Side-chain swaps in a nanobody modelled against a Clostridium celatum tetratricopeptide repeat protein

Target sequence: MLKSGDYYADVVANYTKAEEYYNLAKPFVSKTDEIYYKLAMLDVHQEKFEDAIVDLEEAINVNSENENYYRALGTIYFNENDNEKALEFIRKAFMVNENDVLTLNNAACYYMIVEEDVWRAYANIESAYDDMPKELDEKTKATIIDNYNKIKKVYDVVANDSGAVITVPTLELVY

Starting nanobody (VHH) sequence: EVQLVESGGGVVQPGGSLRLSCVASRIISRPKDMAWYRQTPGNQRDWLATINSRDDTFYADSVKGRFTVSRDNAKNTVYLQMNSLRPEDTALYYCRDYLFDYWGQGTLVTVSS

Predicted starting complex, target first:
Amino acid sequence: MLKSGDYYADVVANYTKAEEYYNLAKPFVSKTDEIYYKLAMLDVHQEKFEDAIVDLEEAINVNSENENYYRALGTIYFNENDNEKALEFIRKAFMVNENDVLTLNNAACYYMIVEEDVWRAYANIESAYDDMPKELDEKTKATIIDNYNKIKKVYDVVANDSGAVITVPTLELVY
Amino acid sequence: EVQLVESGGGVVQPGGSLRLSCVASRIISRPKDMAWYRQTPGNQRDWLATINSRDDTFYADSVKGRFTVSRDNAKNTVYLQMNSLRPEDTALYYCRDYLFDYWGQGTLVTVSS
């Protein structure tokens, strides 16, 4: 049931079928927080952000110690222009797992875009870039590398001229 | 939660040297971008030096050539070696972790005859 849900979500991109199989699996799994997370990611793909938030809150209610749930909330709120909630959940994801490179990527993006704090943006993206796990999927690796290169260009300017006017690059948060 | 603790401050005569230490309260598995700042009463904190995760170092013009930032990753410690100290170096000295913007409580350096 879970494997069928993942197949329809990731390979076929049939989110109605994926949701059906995830809901069928829910009574038979002990880690129901993971099902709520999968449902939330289907809602994100369909731009159903209010539904995704509800599912992530259910996931947290079952398991409050998974950084993925807080990181996803942070990204949703950031994309909805709620900067205060975005930062709150980015920081909460970090408090759960200080080594999550996806959270470090998102923090770097926030500091550059919202705060224009180049030193902090670089510190976070450098850490994410240096510590990427070997098993990280290629799309996520490419996103982190692209963000790193863009932030590094700004960092190199500021390090040589503390009065430089910066241009905020286009950066991508991850789920 | 990471806490930063500065130490090594004290009273020294002009021309003297001090070495400040900044120790993280938890073991950190990799180097972080760290900085030193100082503050005199009634003023904002002034940036002095940064060491990034690749051990590149950057200095404010006011301390370049006199201060050296370094680290010991095995001890989760960042150092500020201060040489040729002047009375105007009298200040409260802070370390800062740029990753999530942690600050220490500071250590006082007094340079006087």
């Amino acid at each position: 049931m879970l494997k069928s849900g993942d197949y329809y979500a990731d390979v076929v991109a049939n989110y109605t079928k994926a949701e059906e199989y995830y809901n069928l699996a829910k009574p038979f799994v002990s880690k129901t927080d993971e099902i709520y997370y999968k449902l939330a990611m289907l809602d994100v793909h369909q731009e159903k952000f209010e539904d995704a938030i509800v599912d992530l809150e259910e996931a947290i209610n079952v398991n409050s110690e998974n950084e993925n749930y807080y990181r996803a909330l942070g990204t949703i709120y950031f994309n909805e222009n709620d900067n205060e909630k975005a930062l709150e959940f980015i920081r909460k994801a970090f408090m759960v797992n200080e080594n999550d490179v996806l959270t470090l990527n998102n923090a770097a993006c926030y500091y550059m875009i919202v705060e224009e704090d180049v030193w902090r943006a670089y510190a976070n993206i450098e850490s994410a870039y240096d510590d990427m796990p070997k098993e990280l999927d290629e799309k996520t690796k490419a996103t982190i590398i692209d963000n790193y290169n863009k932030i590094k260009k700004v960092y190199d300017v500021v390090a040589n001229d503390s009065g430089a006017v910066i241009t905020v690059p286009t950066l991508e948060l991850v789920y | 939660e990471v806490q930063l603790v500065e130490s090594g401050g004290g009273v020294v005569q002009p021309g003297g040297s001090l070495r400040l230490s900044c120790v993280a309260s938890r073991i950190i598995s990799r180097p972080k971008d760290m900085a030193w700042y100082r503050q005199t009463p009634g003023n904002q904190r002034d940036w002095l030096a940064t060491i990034n995760s690749r051990d590149d170092t950057f200095y404010a013009d006011s301390v370049k050539g006199r201060f050296t930032v370094s680290r010991d990753n095995a001890k989760n410690t960042v150092y500020l070696q201060m040489n040729s100290l002047r009375p105007e170096d009298t200040a409260l000295y802070y370390c800062r972790d740029y990753l999530f913007d942690y600050w220490g409580q500071g250590t006082l350096v007094t340079v006087s005859s």

The site was mostly helical. In the starting complex, the binder's CDR2 lay against target Trp119, Tyr155 and the acidic pair Glu126 and Asp130, while CDR3 lay against target Phe94, Arg120 and Asn124. All structures were computer models, and every binding outcome was a prediction drawn from them rather than a measurement. Numbering is sequential along each chain, not by an antibody scheme. Every swap was made in the binder and compared with the running best, initially the starting design.

Round 1 tested p.Phe58Leu in CDR2, where the phenylalanine rested against target Trp119, Tyr155 and Ala159. The swap was predicted to weaken binding sharply, and no reliable pose emerged. Leucine is hydrophobic too, but probably could not replace a flat ring between two aromatic neighbours.

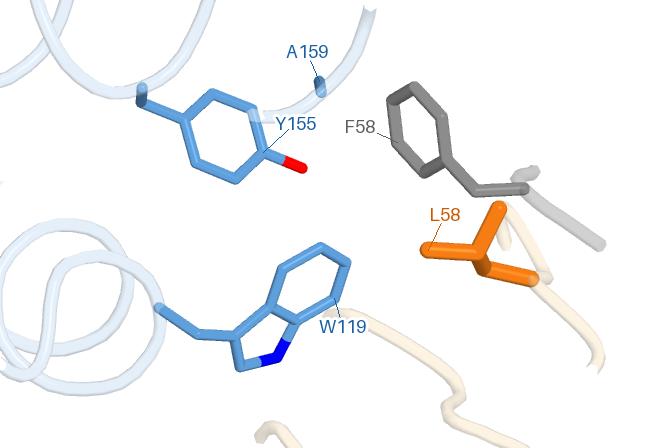
The p.Phe58Leu swap beside target Trp119, Tyr155 and Ala159, with the old side chain gray, the new one orange and target residues blue. The close-ups each come from a single predicted structure, whose polar contacts are dashed; the description keeps to bonds found in a majority of the models.

Round 2 replaced the same ring through p.Phe58Val. Predicted binding weakened, though less severely. Valine reached only target Trp119, and new contacts elsewhere, including a salt bridge from binder Arg30 to target Asp130, did not compensate. Both results suggested a need for the ring, although the contacts did not explain why valine fared better than leucine.

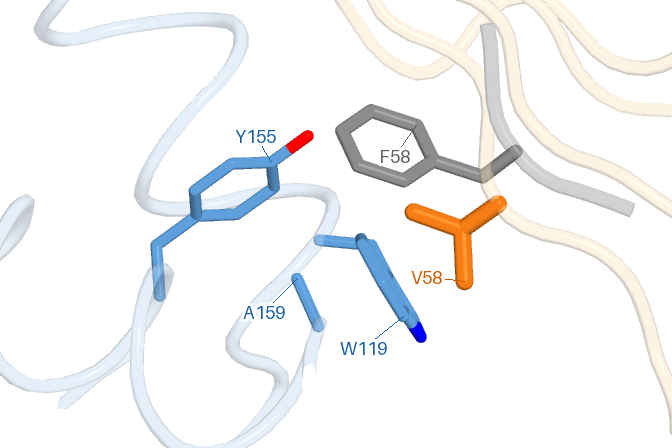
The p.Phe58Val swap with target Trp119, Tyr155 and Ala159.

In round 3, p.Phe100Ile changed a CDR3 residue that leaned on target Phe94. This was predicted to weaken binding. Isoleucine still touched Phe94, but binder Phe58 lost target Tyr155, so the branched side chain may have shifted how the nanobody sat.

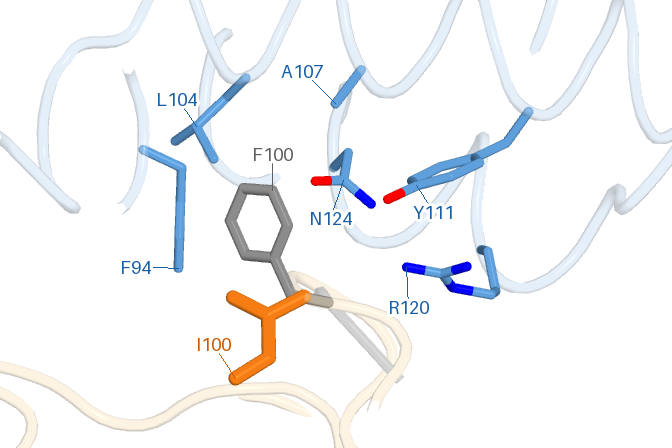
The p.Phe100Ile swap near target Phe94, Leu104 and Arg120.

Round 4 combined p.Phe100Tyr, p.Asp101Asn and p.Tyr102Glu in CDR3. Besides the contact of Phe100 with target Phe94, Asp101 had formed a salt bridge with target Arg120, while Tyr102 had no lasting contact. The trio was predicted to weaken binding, and its placement was uncertain. Neutralizing the aspartate was one plausible cause, but the swaps could not be separated.

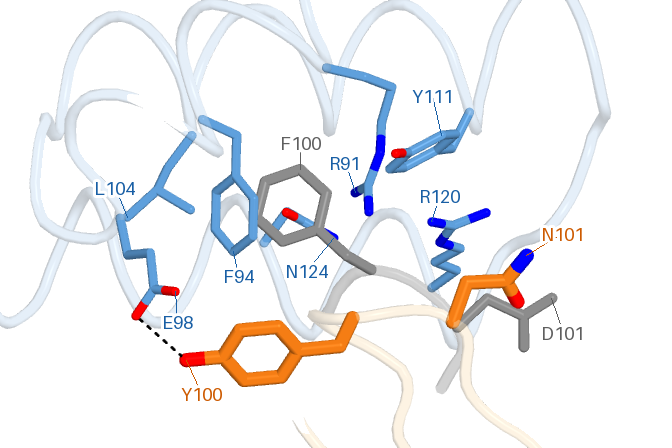
The p.Phe100Tyr and p.Asp101Asn swaps near target Arg91, Phe94 and Arg120.

Round 5 joined p.Asn52His and p.Ser53Pro with p.Phe58Leu. Asn52 and Ser53 had hydrogen-bonded to target Tyr155 and Glu126, respectively, near the aromatic contacts of Phe58. A large loss of binding was predicted, with no dependable pose. Leu58 alone had done as much, so little could be learned about the other two swaps.

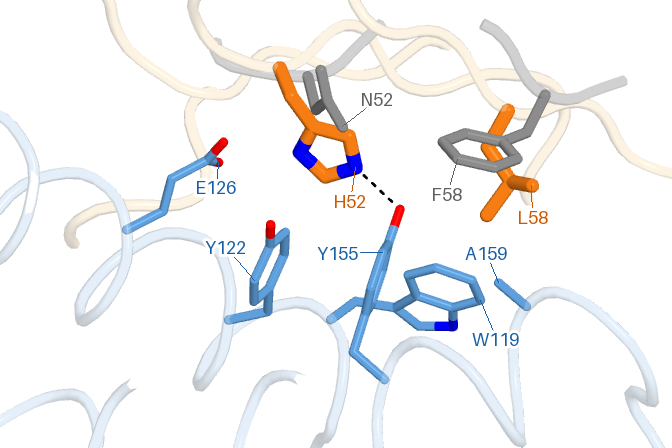
The p.Phe58Leu and p.Asn52His swaps near target Trp119, Glu126 and Tyr155.

Round 6 made the single swap p.Asp101Ile, at the residue that both touched target Arg120 and paired with its charge. It was predicted to weaken binding greatly, and the binder could not be placed with confidence. Isoleucine offers an arginine no opposite charge, so the salt bridge was probably important, in agreement with round 4.

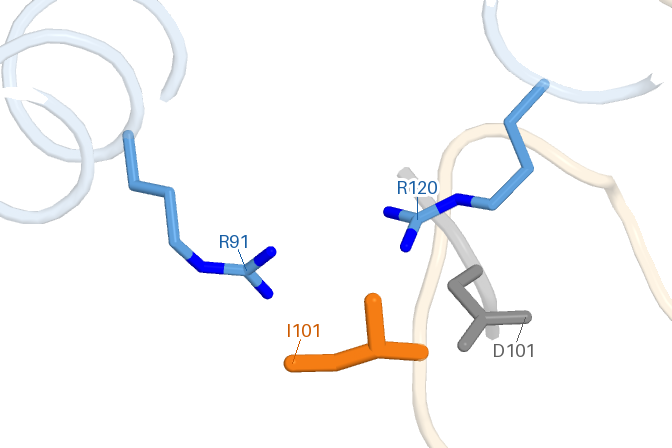
The p.Asp101Ile variant laid onto the earlier design's pose, beside target Arg91 and Arg120.

Round 7 paired p.Leu99Phe with p.Phe100Thr, at CDR3 residues touching target Asn124 and Phe94, respectively. Predicted binding fell steeply, and the modelled position was unreliable. A ring at 99 or a branched residue at 100 may have fitted poorly, but neither was tested alone.

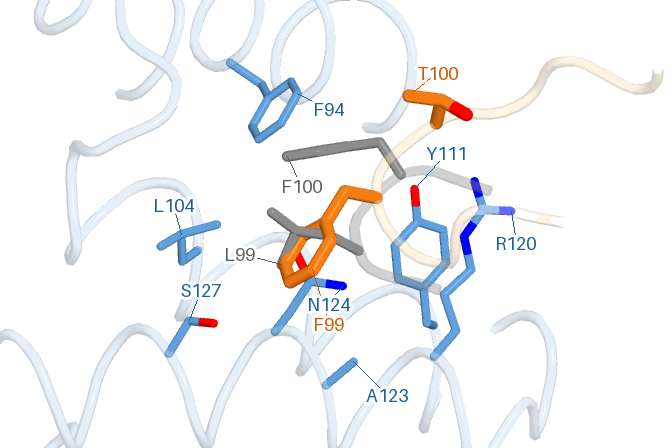
The p.Leu99Phe and p.Phe100Thr swaps near target Phe94, Ala123 and Asn124.

In round 8, p.Phe100Ser replaced the ring lying against target Phe94. The swap was predicted to strengthen binding and entered the running best. The backbone of Ser100 hydrogen-bonded to target Arg120, and binder Tyr98, Trp47 and Arg30 gained contacts with target Ala123, Ser162 and Asp130, respectively. A small, unbranched residue may have let the loop settle in a way that isoleucine had not.

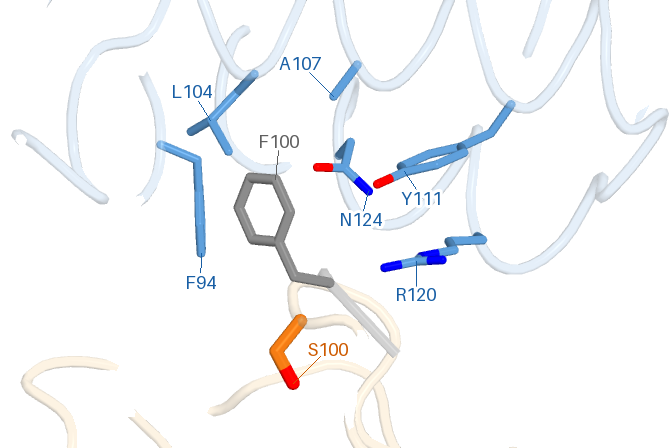
The p.Phe100Ser swap near target Phe94, Arg120 and Asn124.

Round 9 tested p.Ser53Ile, at the CDR2 serine hydrogen-bonded to target Glu126. Binding was predicted to weaken markedly, and no trustworthy pose was found. The likely cost was putting a hydrophobic group, unable to donate that bond, beside target Glu126 and Asp130.

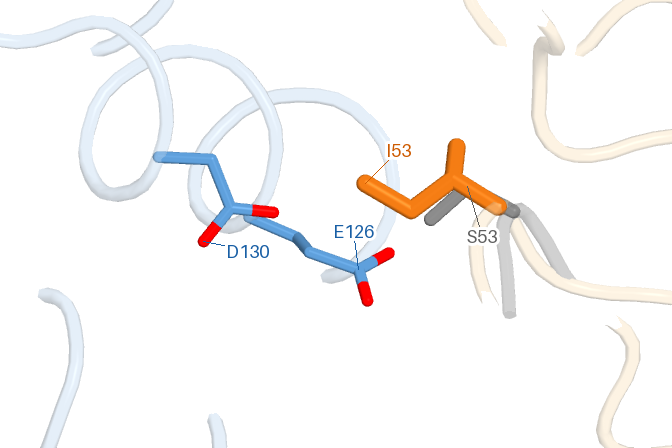
The p.Ser53Ile swap beside target Glu126 and Asp130.

Round 10 introduced p.Thr50Ala in CDR2, where threonine touched target Trp119. The prediction was for much weaker binding, again without a settled pose. Threonine may have supported the tryptophan or the shape of CDR2, although one modest contact hardly explained so large an effect.

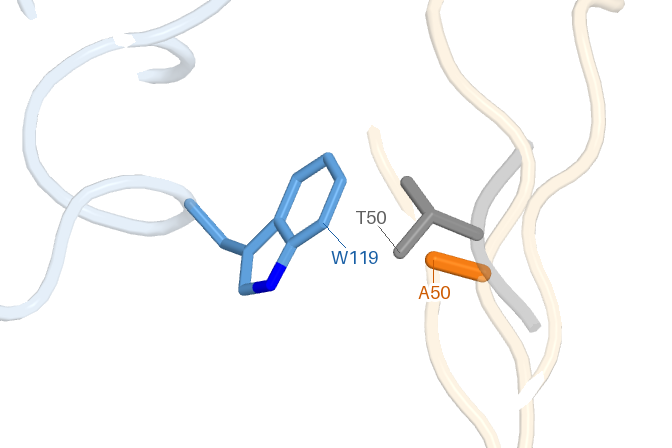
The p.Thr50Ala swap beside target Trp119.

Round 11 combined p.Lys32Phe in CDR1 with p.Leu99Arg. Lys32 had no persistent target contact, whereas Leu99 lay against target Ala123 and Asn124. Together the swaps were predicted to weaken binding. Phe32 made no steady contact, Arg99 touched only Ala123, and binder Arg96 lost a salt bridge to target Asp117. In this setting the arginine apparently found no polar partner to offset the cost of bringing its charge into the interface.

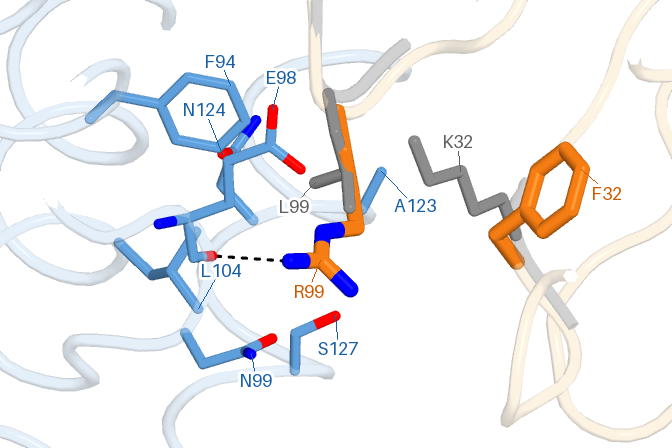
The p.Leu99Arg and p.Lys32Phe swaps near target Ala123, Asn124 and Ser127.

Round 12 brought together p.Ser29Lys, p.Asn52Phe and p.Ser53Lys. Ser29 in CDR1 had no stable contact, while Asn52 and Ser53 hydrogen-bonded to target Tyr155 and Glu126. The set was predicted to strengthen binding, and all three swaps were carried forward. Phe52 nestled among target Trp119, Tyr122, Ala123 and Tyr155, and Lys53 lay along target Glu126 and formed a salt bridge with Asp130. Binder Asp56 picked up a hydrogen bond to target Tyr155, while Lys29 stayed unengaged. A ring in an aromatic hollow and a positive charge beside acids both made chemical sense, but their shares of the gain were unknown.

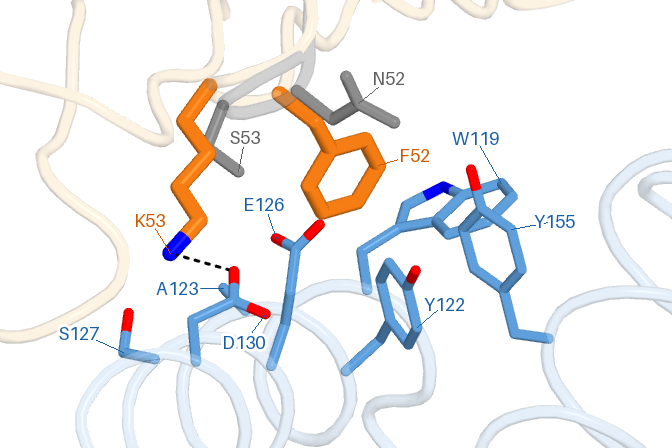
The p.Asn52Phe and p.Ser53Lys swaps among target Trp119, Tyr122, Glu126, Asp130 and Tyr155.

Round 13 applied p.Lys32Phe and p.Leu99Arg to the updated running best. Lys32 still lacked a steady partner, and Leu99 now touched target Phe94, Ala123 and Asn124. This time the pair was predicted to strengthen binding, and both swaps were kept. Arg99 lay against target Leu104 and hydrogen-bonded to target Ser127 and, through its backbone, target Arg91. Binder Glu1 also reached target Met95, whereas Phe32 remained without a partner. The round 12 swaps may have adjusted the pose enough for the arginine to satisfy its polar groups, which would explain the reversal from round 11.

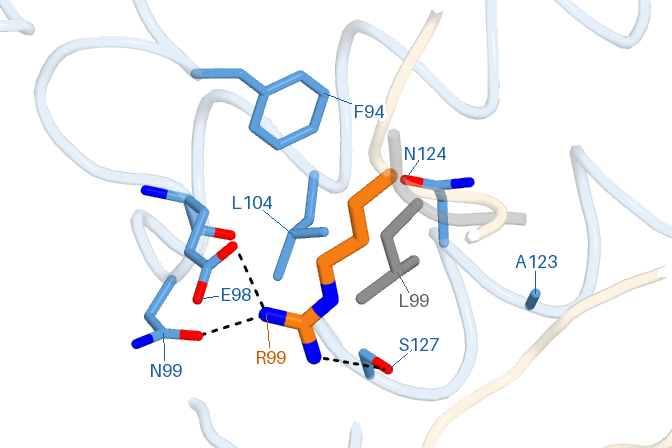
The p.Leu99Arg swap near target Phe94, Leu104 and Ser127.

Round 14 tested p.Arg96Leu with p.Tyr98Leu in CDR3. Arg96 sat near the like charge of target Arg120, and Tyr98 covered target Trp119, Arg120 and Ala123, with backbone hydrogen bonds to Arg120 and Asn124. Predicted binding was essentially unchanged, so the running best stood. Leu96 touched target Arg120, and Leu98 kept the tyrosine's contacts except the backbone bond to Arg120, but binder Lys53 lost both acidic partners. Relief of charge repulsion may have balanced these losses.

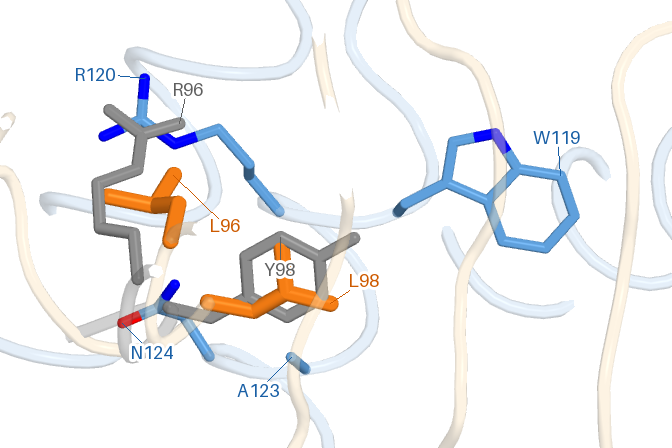
The p.Tyr98Leu and p.Arg96Leu swaps near target Trp119, Arg120, Ala123 and Asn124.

Round 15 paired p.Thr50Ile with p.Arg99Tyr. Thr50 by then only grazed target Trp119, while Arg99 engaged target Arg91, Leu104 and Ser127. The two were predicted to weaken binding substantially. Ile50 likewise just brushed Trp119. Tyr99 lost the bond to Arg91 but spread over target Phe94, Leu104, Ala123, Asn124 and Ser127, with hydrogen bonds to Ser127 and the Ala123 backbone. These broader contacts did not explain the decline, which could have come from either swap.

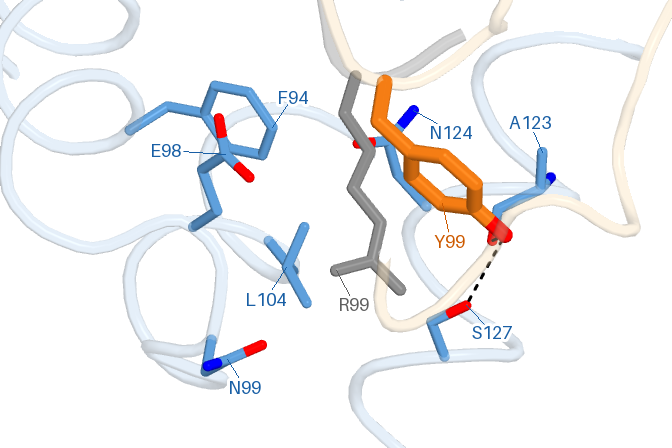
The p.Arg99Tyr swap near target Phe94, Leu104, Ala123, Asn124 and Ser127.

Round 16 combined p.Arg26Asn and p.Arg30Tyr in CDR1 with p.Ser100Thr. Arg26 formed a salt bridge with target Glu98, Arg30 no longer had a steady contact, and the Ser100 backbone bonded to target Arg120. Much weaker binding was predicted. Neither new CDR1 residue held on to the target, while Thr100 kept the backbone bond and touched target Phe94. The lost salt bridge was a plausible cause, although branching at 100 had also accompanied the setbacks of rounds 3 and 7.

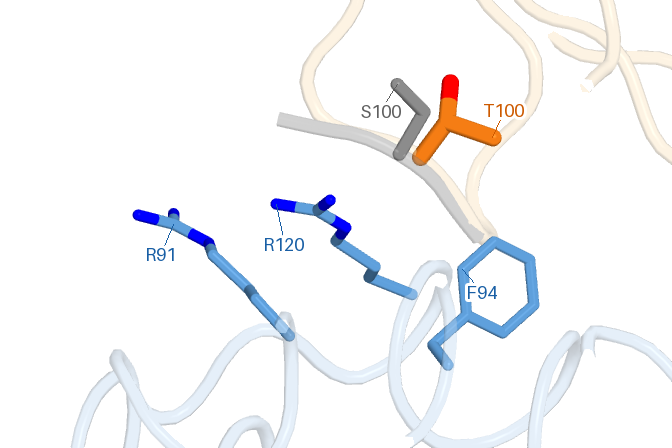
The p.Ser100Thr swap near target Arg91, Phe94 and Arg120.

In round 17, p.Tyr98Glu replaced the ring that spanned target Trp119, Arg120 and Ala123. The swap was predicted to weaken binding. The glutamate retained both backbone hydrogen bonds and added a salt bridge to target Arg120, but lost Trp119 and Ala123. Nonpolar coverage, which leucine had preserved in round 14, seemed to matter more here than another charge pair.

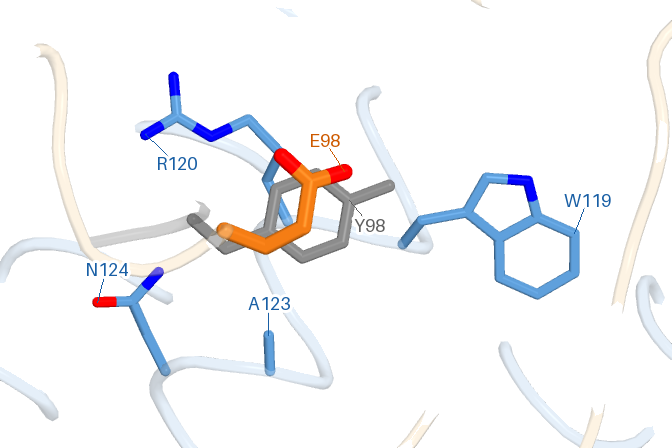
The p.Tyr98Glu swap near target Trp119, Arg120, Ala123 and Asn124.

Round 18 combined p.Lys53Tyr, p.Asp56Val and p.Phe58Leu in CDR2. Lys53 engaged target Glu126 and Asp130, Asp56 only skimmed target Tyr155, and Phe58 rested on target Trp119, Tyr155 and Ala159. The set was predicted to weaken binding severely and yielded no credible pose. Losing the lysine's charge may have contributed, but Leu58 alone had been similarly damaging in round 1.

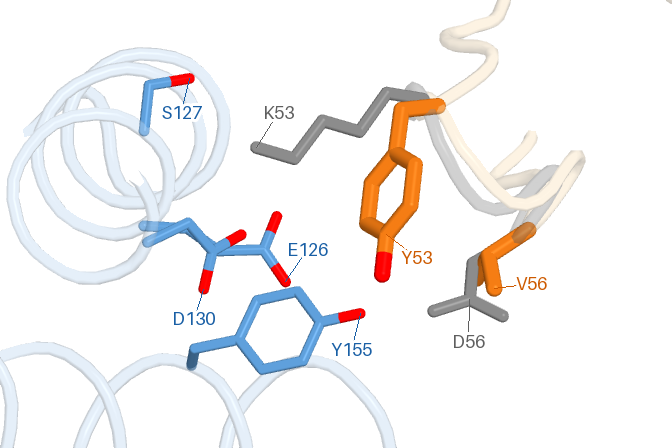
The p.Lys53Tyr and p.Asp56Val swaps laid onto the earlier design's pose, near target Glu126, Asp130 and Tyr155.

The best design overall was that of round 13, carrying p.Ser29Lys, p.Lys32Phe, p.Asn52Phe, p.Ser53Lys, p.Leu99Arg and p.Phe100Ser. It was predicted to bind far more strongly than the starting design, with a confidently modelled interface.

Final sequence: EVQLVESGGGVVQPGGSLRLSCVASRIIKRPFDMAWYRQTPGNQRDWLATIFKRDDTFYADSVKGRFTVSRDNAKNTVYLQMNSLRPEDTALYYCRDYRSDYWGQGTLVTVSS

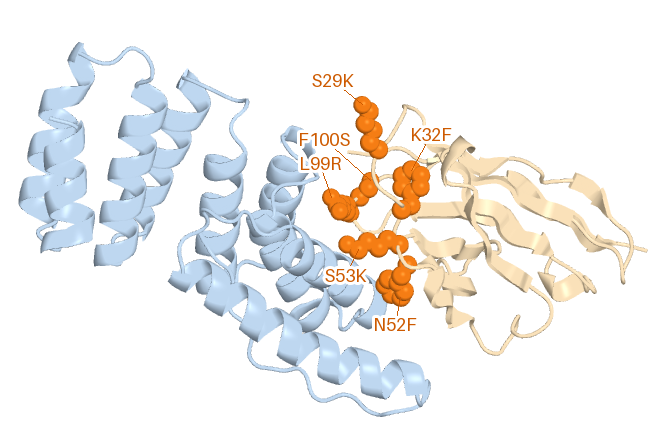
The final complex, with the target pale blue, the binder pale orange and side chains that differ from the start shown as orange spheres.

Overall, the predictions favored nonpolar coverage around target Trp119, flanked by matched charges. Aromatic rings at binder positions 52 and 58 suited the patch around target Trp119 and Tyr155, and position 98 needed to cover target Trp119 and Ala123, with tyrosine or possibly leucine. Lys53 and Arg54 of the binder complemented target Glu126 and Asp130, binder Asp101 paired with target Arg91 and Arg120, and binder Arg26 met target Glu98. A small serine was preferred at binder position 100. Arginine at 99, introduced alongside Phe32, was favored only after the round 12 swaps, when it reached target Ser127. The predictions argued against aliphatic residues at 58, isoleucine at 53 or 100, a charge at 98, removal of the acid at 101 and replacement of Thr50. Evidence for binder positions 26, 52 and 99, and for lysine at 53, came only from combined swaps, and Arg54 was never varied.